The starting design was a nanobody (VHH) of 116 residues, modelled against a right-handed parallel beta-helix repeat-containing protein from Caulobacteraceae.

Target sequence, possibly a single domain: MTDAAPITVTIDPTLADRTTYEKQGVWLPAFAMGHIQAGKTVIDGKTFTDCVIEGPAVLYATENVYFDNCNLGITANGANLLLQTVGEKVTGVIAFSNTTFVRCRFVGIGFTGHPDFMKQIAENLQIIGGGEA

Starting design: QVQLVESGGGLVRTGGSLRLSCAASGSINAGDIFKWYRQAPGLQREWIATIYGKDLARYASSVEGRFTGSRENEETVYLYLNNLEPEDTAVYYCEVRPQFSRTGYWGQGTQVTVSS

Structure prediction before any mutation:
Amino acid sequence: MTDAAPITVTIDPTLADRTTYEKQGVWLPAFAMGHIQAGKTVIDGKTFTDCVIEGPAVLYATENVYFDNCNLGITANGANLLLQTVGEKVTGVIAFSNTTFVRCRFVGIGFTGHPDFMKQIAENLQIIGGGEA
Amino acid sequence: QVQLVESGGGLVRTGGSLRLSCAASGSINAGDIFKWYRQAPGLQREWIATIYGKDLARYASSVEGRFTGSRENEETVYLYLNNLEPEDTAVYYCEVRPQFSRTGYWGQGTQVTVSS
């Protein structure tokens, strides 16, 4: 007779202190939970290089968040990746500040952020969606 | 359309310092990403620094600790070159790339020559 052990998801307790991530997958919901458990509601001061950032999640770009040579996702319409806020403040999102994503690929991530970010991403929808004719 | 002009190059002795400038004109946004490259004679262009925002930058290992980049405003970035060595002799180029764009704009370059 075999007993099935419960499935346990362990969140690395050092996530909130680590600033650089390279050549790895990052499951964003768990990453965010690790920061919340350390008392941090905004993920700050990170650098991701050659990573795959996995959802499902909504990434809120606050101050000084940059996407340097990234693939935000593949969709027929780049606007499908964007969420427009109605109010000044947003809940239910994973907020980043002072963070760079370098050569990262995003899978299952929606994007929202400050007006400057939204303007710049909207100006590049055809590129972001990967829709070539 | 964006145009870039680098300046501040020159001849310095080993151990010397220079400040390079990159001035952009045209449609520039705070989210646009500036990068510094250099090219020594006969070699391929080498990435040396990326300037994201006012206080956010990344450096190639070959220059980290000696070179410092900063963004003065939306249109201007600097590269401070310290403890220069003859191996740093190159033409230094600035590139600006709109965030999410495949196309960057380049300057003409500024010559840095370090004598022994």

Residues are numbered sequentially along each chain, without an antibody numbering scheme. All structures and outcomes were computed, and none was confirmed by experiment.

The binder sat across a strand surface and a neighbouring helical region. On the strands, its I33, K35 and Y52 surrounded target D68, while its Y52 and L56 lay against target Y66 and T100. From CDR3, Q99 and F100 reached between target F67 and the helical residues.

## Trial 1: Y52I

The Y52I variant showed greatly reduced predicted binding and was dropped. In CDR2, the tyrosine had rested against target Y66, D68 and T100, hydrogen bonding to D68 and, through its backbone, to Y66. The variant could not be placed reliably. Isoleucine lacks both the ring and the hydroxyl, which probably cost packing and polar contact together.

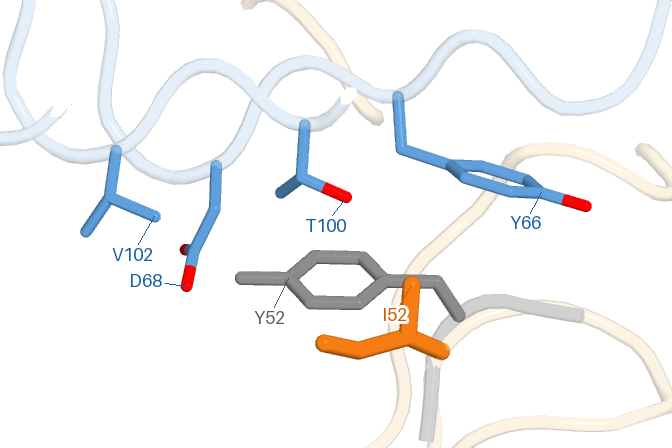
Y52I beside target Y66, D68 and T100, with the old side chain gray, the new one orange and target residues blue. These views use one predicted model apiece and draw its polar contacts as dashes; some don't hold up in repeat predictions, and the text doesn't count them.

## Trial 2: P98G

Versus the starting design, P98G was predicted to bind better, and it became the current lead. Neither residue at this CDR3 position touched the target consistently, so contacts did not explain the gain. Glycine may have freed the backbone to seat the binder's adjacent Q99 and F100.

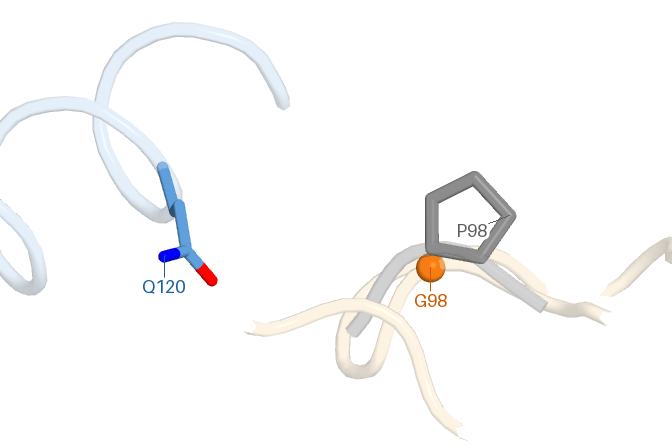
P98G shown with target Q120.

## Trial 3: F100S

With F100S, engagement with the target was expected to be severely impaired, and the change was rejected. The phenylalanine had nestled among target F67, L72, F117, Q120, I121, N124 and I128. No dependable pose emerged with serine, which was presumably too small and polar for this largely hydrophobic pocket.

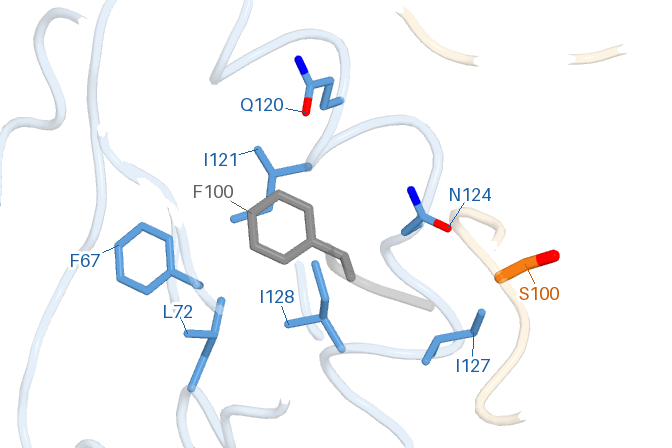
F100S overlaid on the earlier design's pose, among target F67, L72, I121 and I128.

## Trial 4: G31L and L56F

Weaker binding was computed for G31L with L56F, so neither was kept. In CDR1, glycine had only grazed target Y66 and Q120, whereas leucine pressed against these and D116 and F117. Binder D32 also gained a hydrogen bond to target Q120. In CDR2, F56 retained contact with target Y66 and T100 and added N98 and T99. The broader contact did not explain the decline, and neither change could be blamed alone.

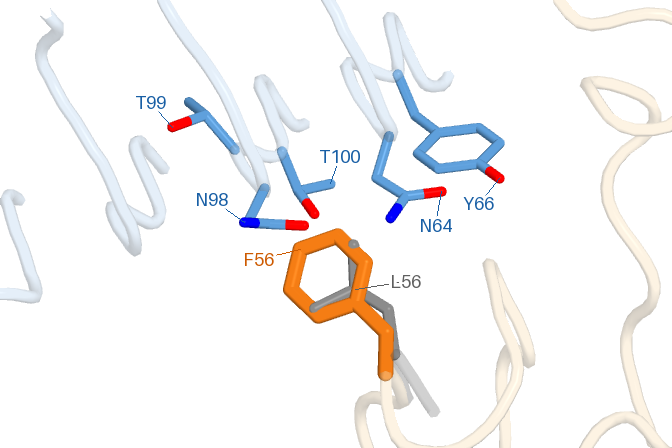
L56F beside target Y66, N98, T99 and T100.

## Trial 5: G31F and R102G

In predicted binding, the current lead held the advantage over G31F with R102G and was retained. F31 lay against target Y66, D116 and F117, but glycine at CDR3 position 102 gave up the arginine's contacts with target I127 and A133. That loss, a poorly suited ring at position 31, or both could have been responsible.

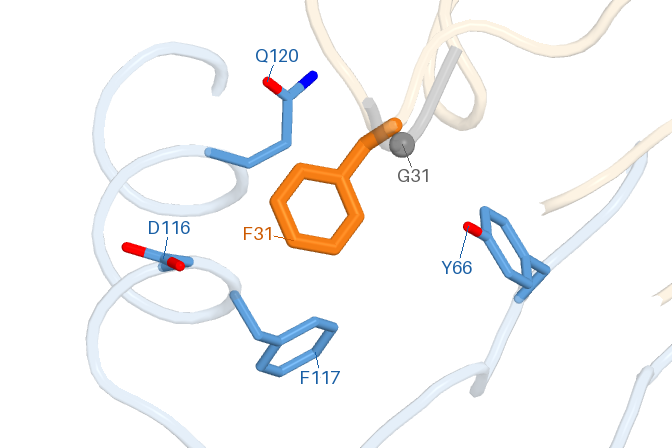
G31F beside target Y66, D116, F117 and Q120.

## Trial 6: Y52V

Following Y52V, the modelled complex was far less stable, and tyrosine stayed. Valine touched only target Y66, without the tyrosine's hydrogen bonds or its contacts with target D68 and T100. Binder L56 also lost target T100, suggesting that the tyrosine helped position the surrounding loop.

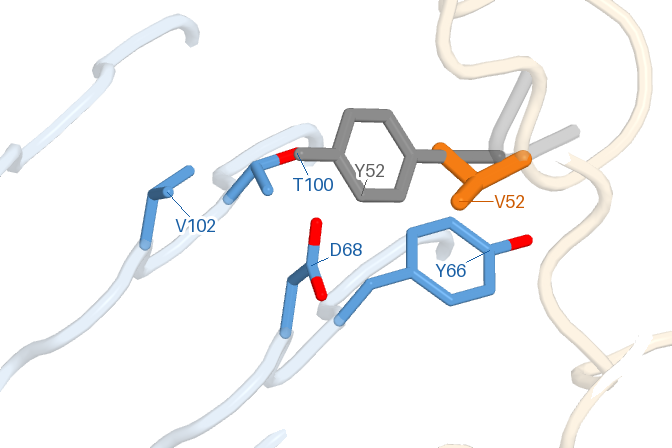
Y52V beside target Y66, D68 and T100.

## Trial 7: R58D and R102I

The variant carrying R58D and R102I showed sharply reduced predicted binding and was discarded. Binder position 58 lost its contact with target V102, position 102 kept target I127 but lost A133, and the binder shifted. An aspartate near target D68 may have been repelled, although the two changes were not separated.

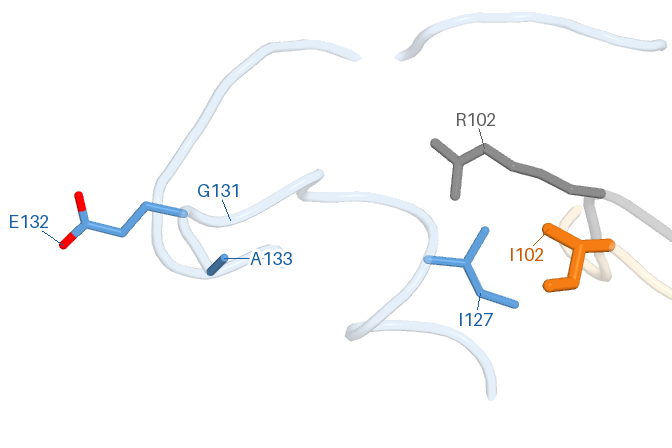
R102I beside target I127, G131, E132 and A133.

## Trial 8: G31L and K35R

Versus the current lead, G31L with K35R was predicted to bind about equally well, and the pair was not adopted. Arginine preserved the lysine's salt bridge to target D68, and L31 met target Y66, D116 and F117. Binder N29 and D32 gained contacts with target Q120, while binder Q99 lost target Y66. The tolerance of G31L here cast suspicion on L56F in trial 4, unless K35R had masked a cost.

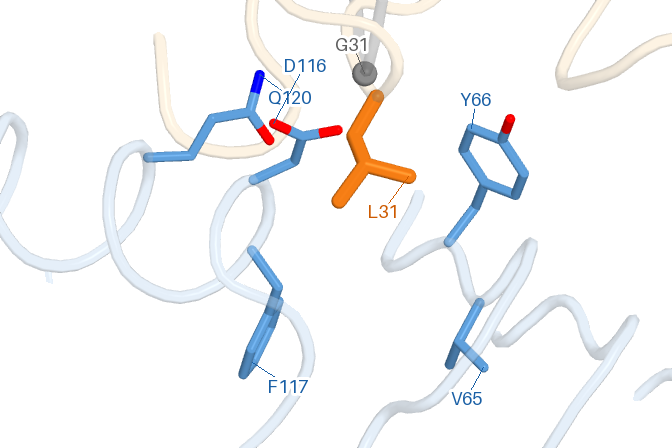
G31L beside target Y66, D116, F117 and Q120.

## Trial 9: G53S and L56Q

With G53S and L56Q, engagement was expected to be enhanced, and this variant became the current lead. Serine settled against target Y66, which glycine had only brushed. Glutamine kept contact with target Y66, exchanged T100 for N98 and hydrogen bonded to the backbone of N64. Binder N29 gained a hydrogen bond to target Q120, as did the backbone of binder A30 to target Y66. An amide can satisfy exposed backbone groups as leucine cannot, which may have helped, but the gain belonged to the pair.

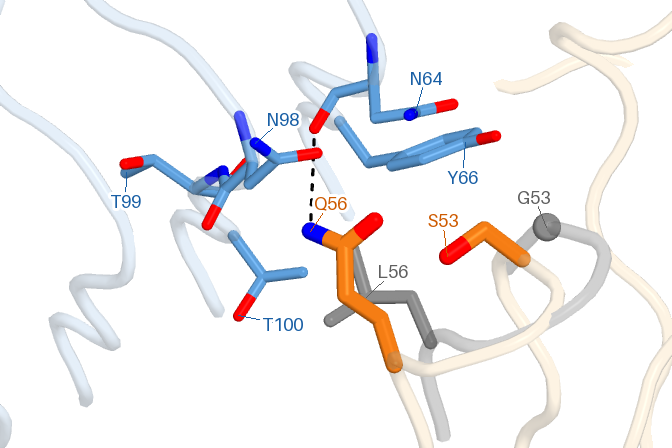
G53S and L56Q beside target N64, Y66 and N98.

## Trial 10: R58F

Much weaker binding was computed for R58F, which was rejected. In the current lead, this CDR2 arginine formed a salt bridge with target D68 and touched V102, despite the nearby positive charge of target R103. The variant had no reliable placement, suggesting that an aromatic ring could not substitute for the charge pairing.

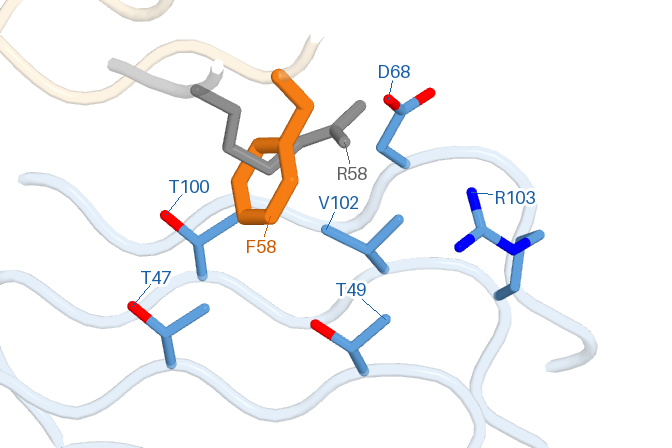
R58F beside target D68, V102 and R103.

## Trial 11: Y52S

The predicted comparison of Y52S with the current lead strongly favored the lead, which stood. The serine variant could not be positioned with confidence. Its hydroxyl probably fell short of target D68, and it had no ring to cover target Y66 and T100. Along with isoleucine and valine, this pointed to a need for tyrosine's reach and shape.

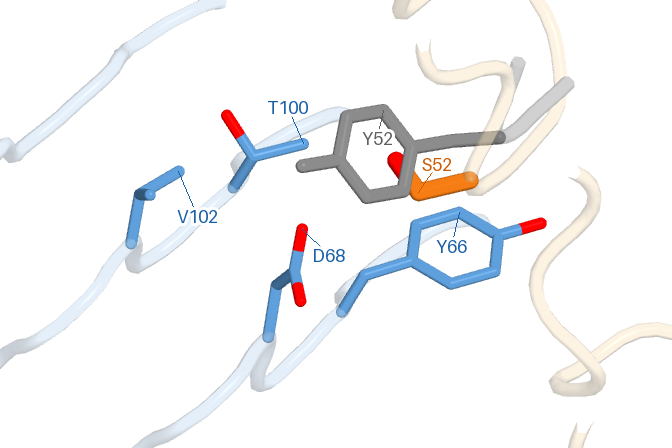
Y52S overlaid on the earlier design's pose, beside target Y66, D68 and T100.

## Trial 12: R97S

Following R97S, the modelled complex was about as stable as before, and the change was not carried forward. Neither side chain at this CDR3 position made lasting contact with the target, consistent with its tolerance of a different size and charge.

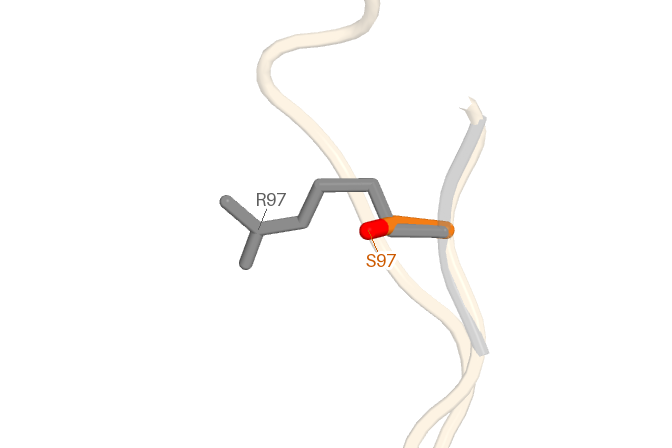
R97S, with no target residue near enough to be drawn.

## Trial 13: G31Q and D32Y

The variant with G31Q and D32Y showed improved predicted binding and became the current lead. Where glycine had skimmed the surface, glutamine rested against target D116, F117 and Q120. Y32 remained peripheral, like the aspartate before it. Binder Q99 gained a backbone hydrogen bond to target Q120, while binder N29 lost its bond to that residue. Glutamine may have suited this partly polar patch better than leucine or phenylalanine, but removing the charge at position 32 could also have contributed.

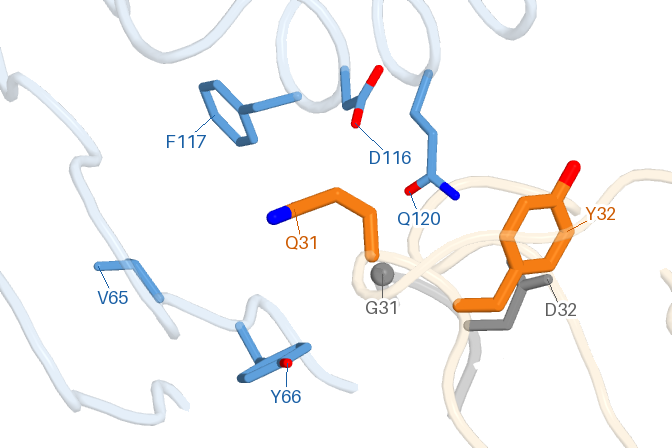
G31Q and D32Y beside target Y66, D116, F117 and Q120.

## Trial 14: I33R

With I33R, engagement was expected to be heavily impaired, so isoleucine was kept. It had lain against target D68, whereas arginine formed a salt bridge there and touched target Y66. The binder shifted: its Q31 left target D116 and F117 for hydrogen bonds with target N64 and Y66, its Y32 met target Q120, and its A30 lost the bond to target Y66. Accommodating the longer side chain apparently cost more than the new bonds returned.

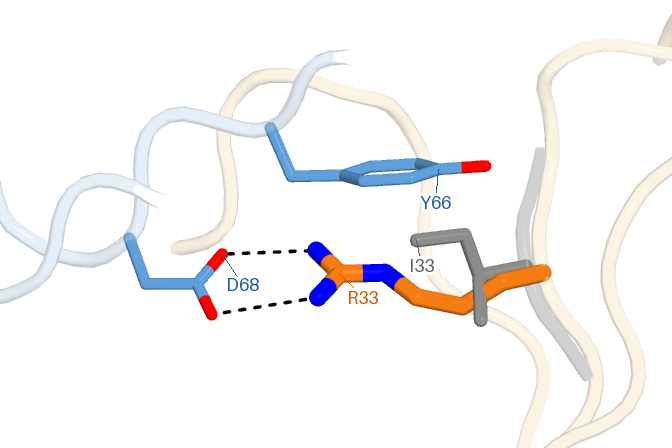
I33R beside target Y66 and D68, with the old binder overlaid on the new pose.

## Trial 15: Y32H and Q56N

Weaker binding was computed for Y32H with Q56N, and both were dropped. Histidine, like tyrosine, only grazed target Y66 and Q120. Asparagine hydrogen bonded to target T100 but lost the glutamine's bond to the target N64 backbone and its packing against Y66, N98 and T100. The shorter reach at position 56 was the likelier cause, though it was not tested alone.

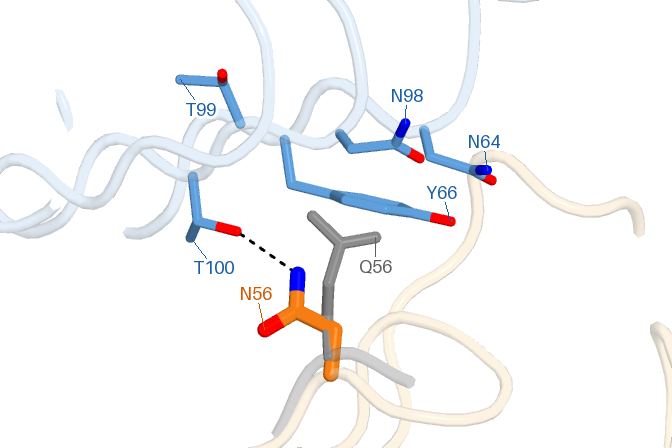
Q56N beside target N64, Y66, N98 and T100.

## Trial 16: D55N

D55N roughly tied with the current lead in predicted binding and was not adopted. Neither residue at this CDR2 position engaged the target consistently, so the charge appeared to matter little.

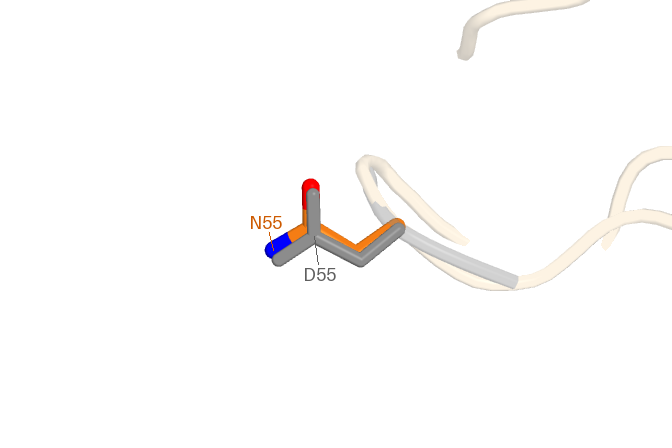
D55N, with no target residue close enough to be shown.

## The best design and what the target favors

The best design came from trial 13 and carried G31Q, D32Y, G53S, L56Q and P98G. It was predicted to bind far better than the starting design, with a confidently modelled interface.

Final design: QVQLVESGGGLVRTGGSLRLSCAASGSINAQYIFKWYRQAPGLQREWIATIYSKDQARYASSVEGRFTGSRENEETVYLYLNNLEPEDTAVYYCEVRGQFSRTGYWGQGTQVTVSS

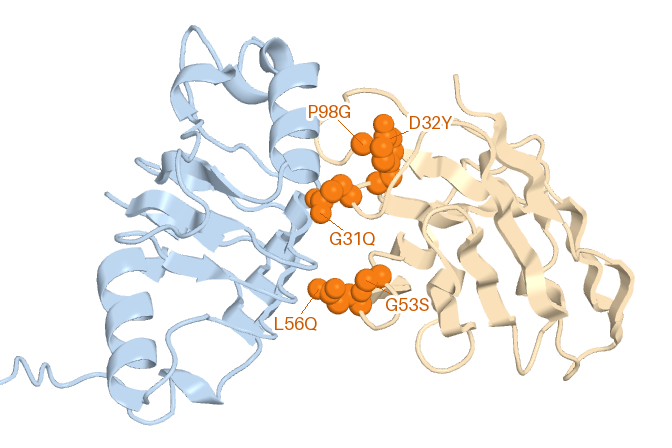
The whole final complex, with the target pale blue, the binder pale orange and side chains that differ from the start as orange spheres.

The predictions favored two aromatic anchors on the binder: Y52, covering target Y66 and T100 while hydrogen bonding to D68, and F100, filling the hydrophobic pocket between target F67 and the helical region. Around target D68, they favored a compact isoleucine at binder position 33, arginine at 58 and a positive side chain at 35, where lysine and arginine both made the salt bridge.

With less certainty, because the changes came in pairs, they favored glutamine at binder position 56 to reach the target N64 backbone, serine at 53 against target Y66, and glutamine at 31, alongside tyrosine at 32, facing the helical patch. Glycine at binder position 98 helped without steady contact, and arginine at 102 was best left against target I127.

The predictions disfavored shrinking either anchor, removing the positive charge at binder position 58 or placing arginine at 33. Additional contacts, even a salt bridge, did not by themselves bring better predicted binding.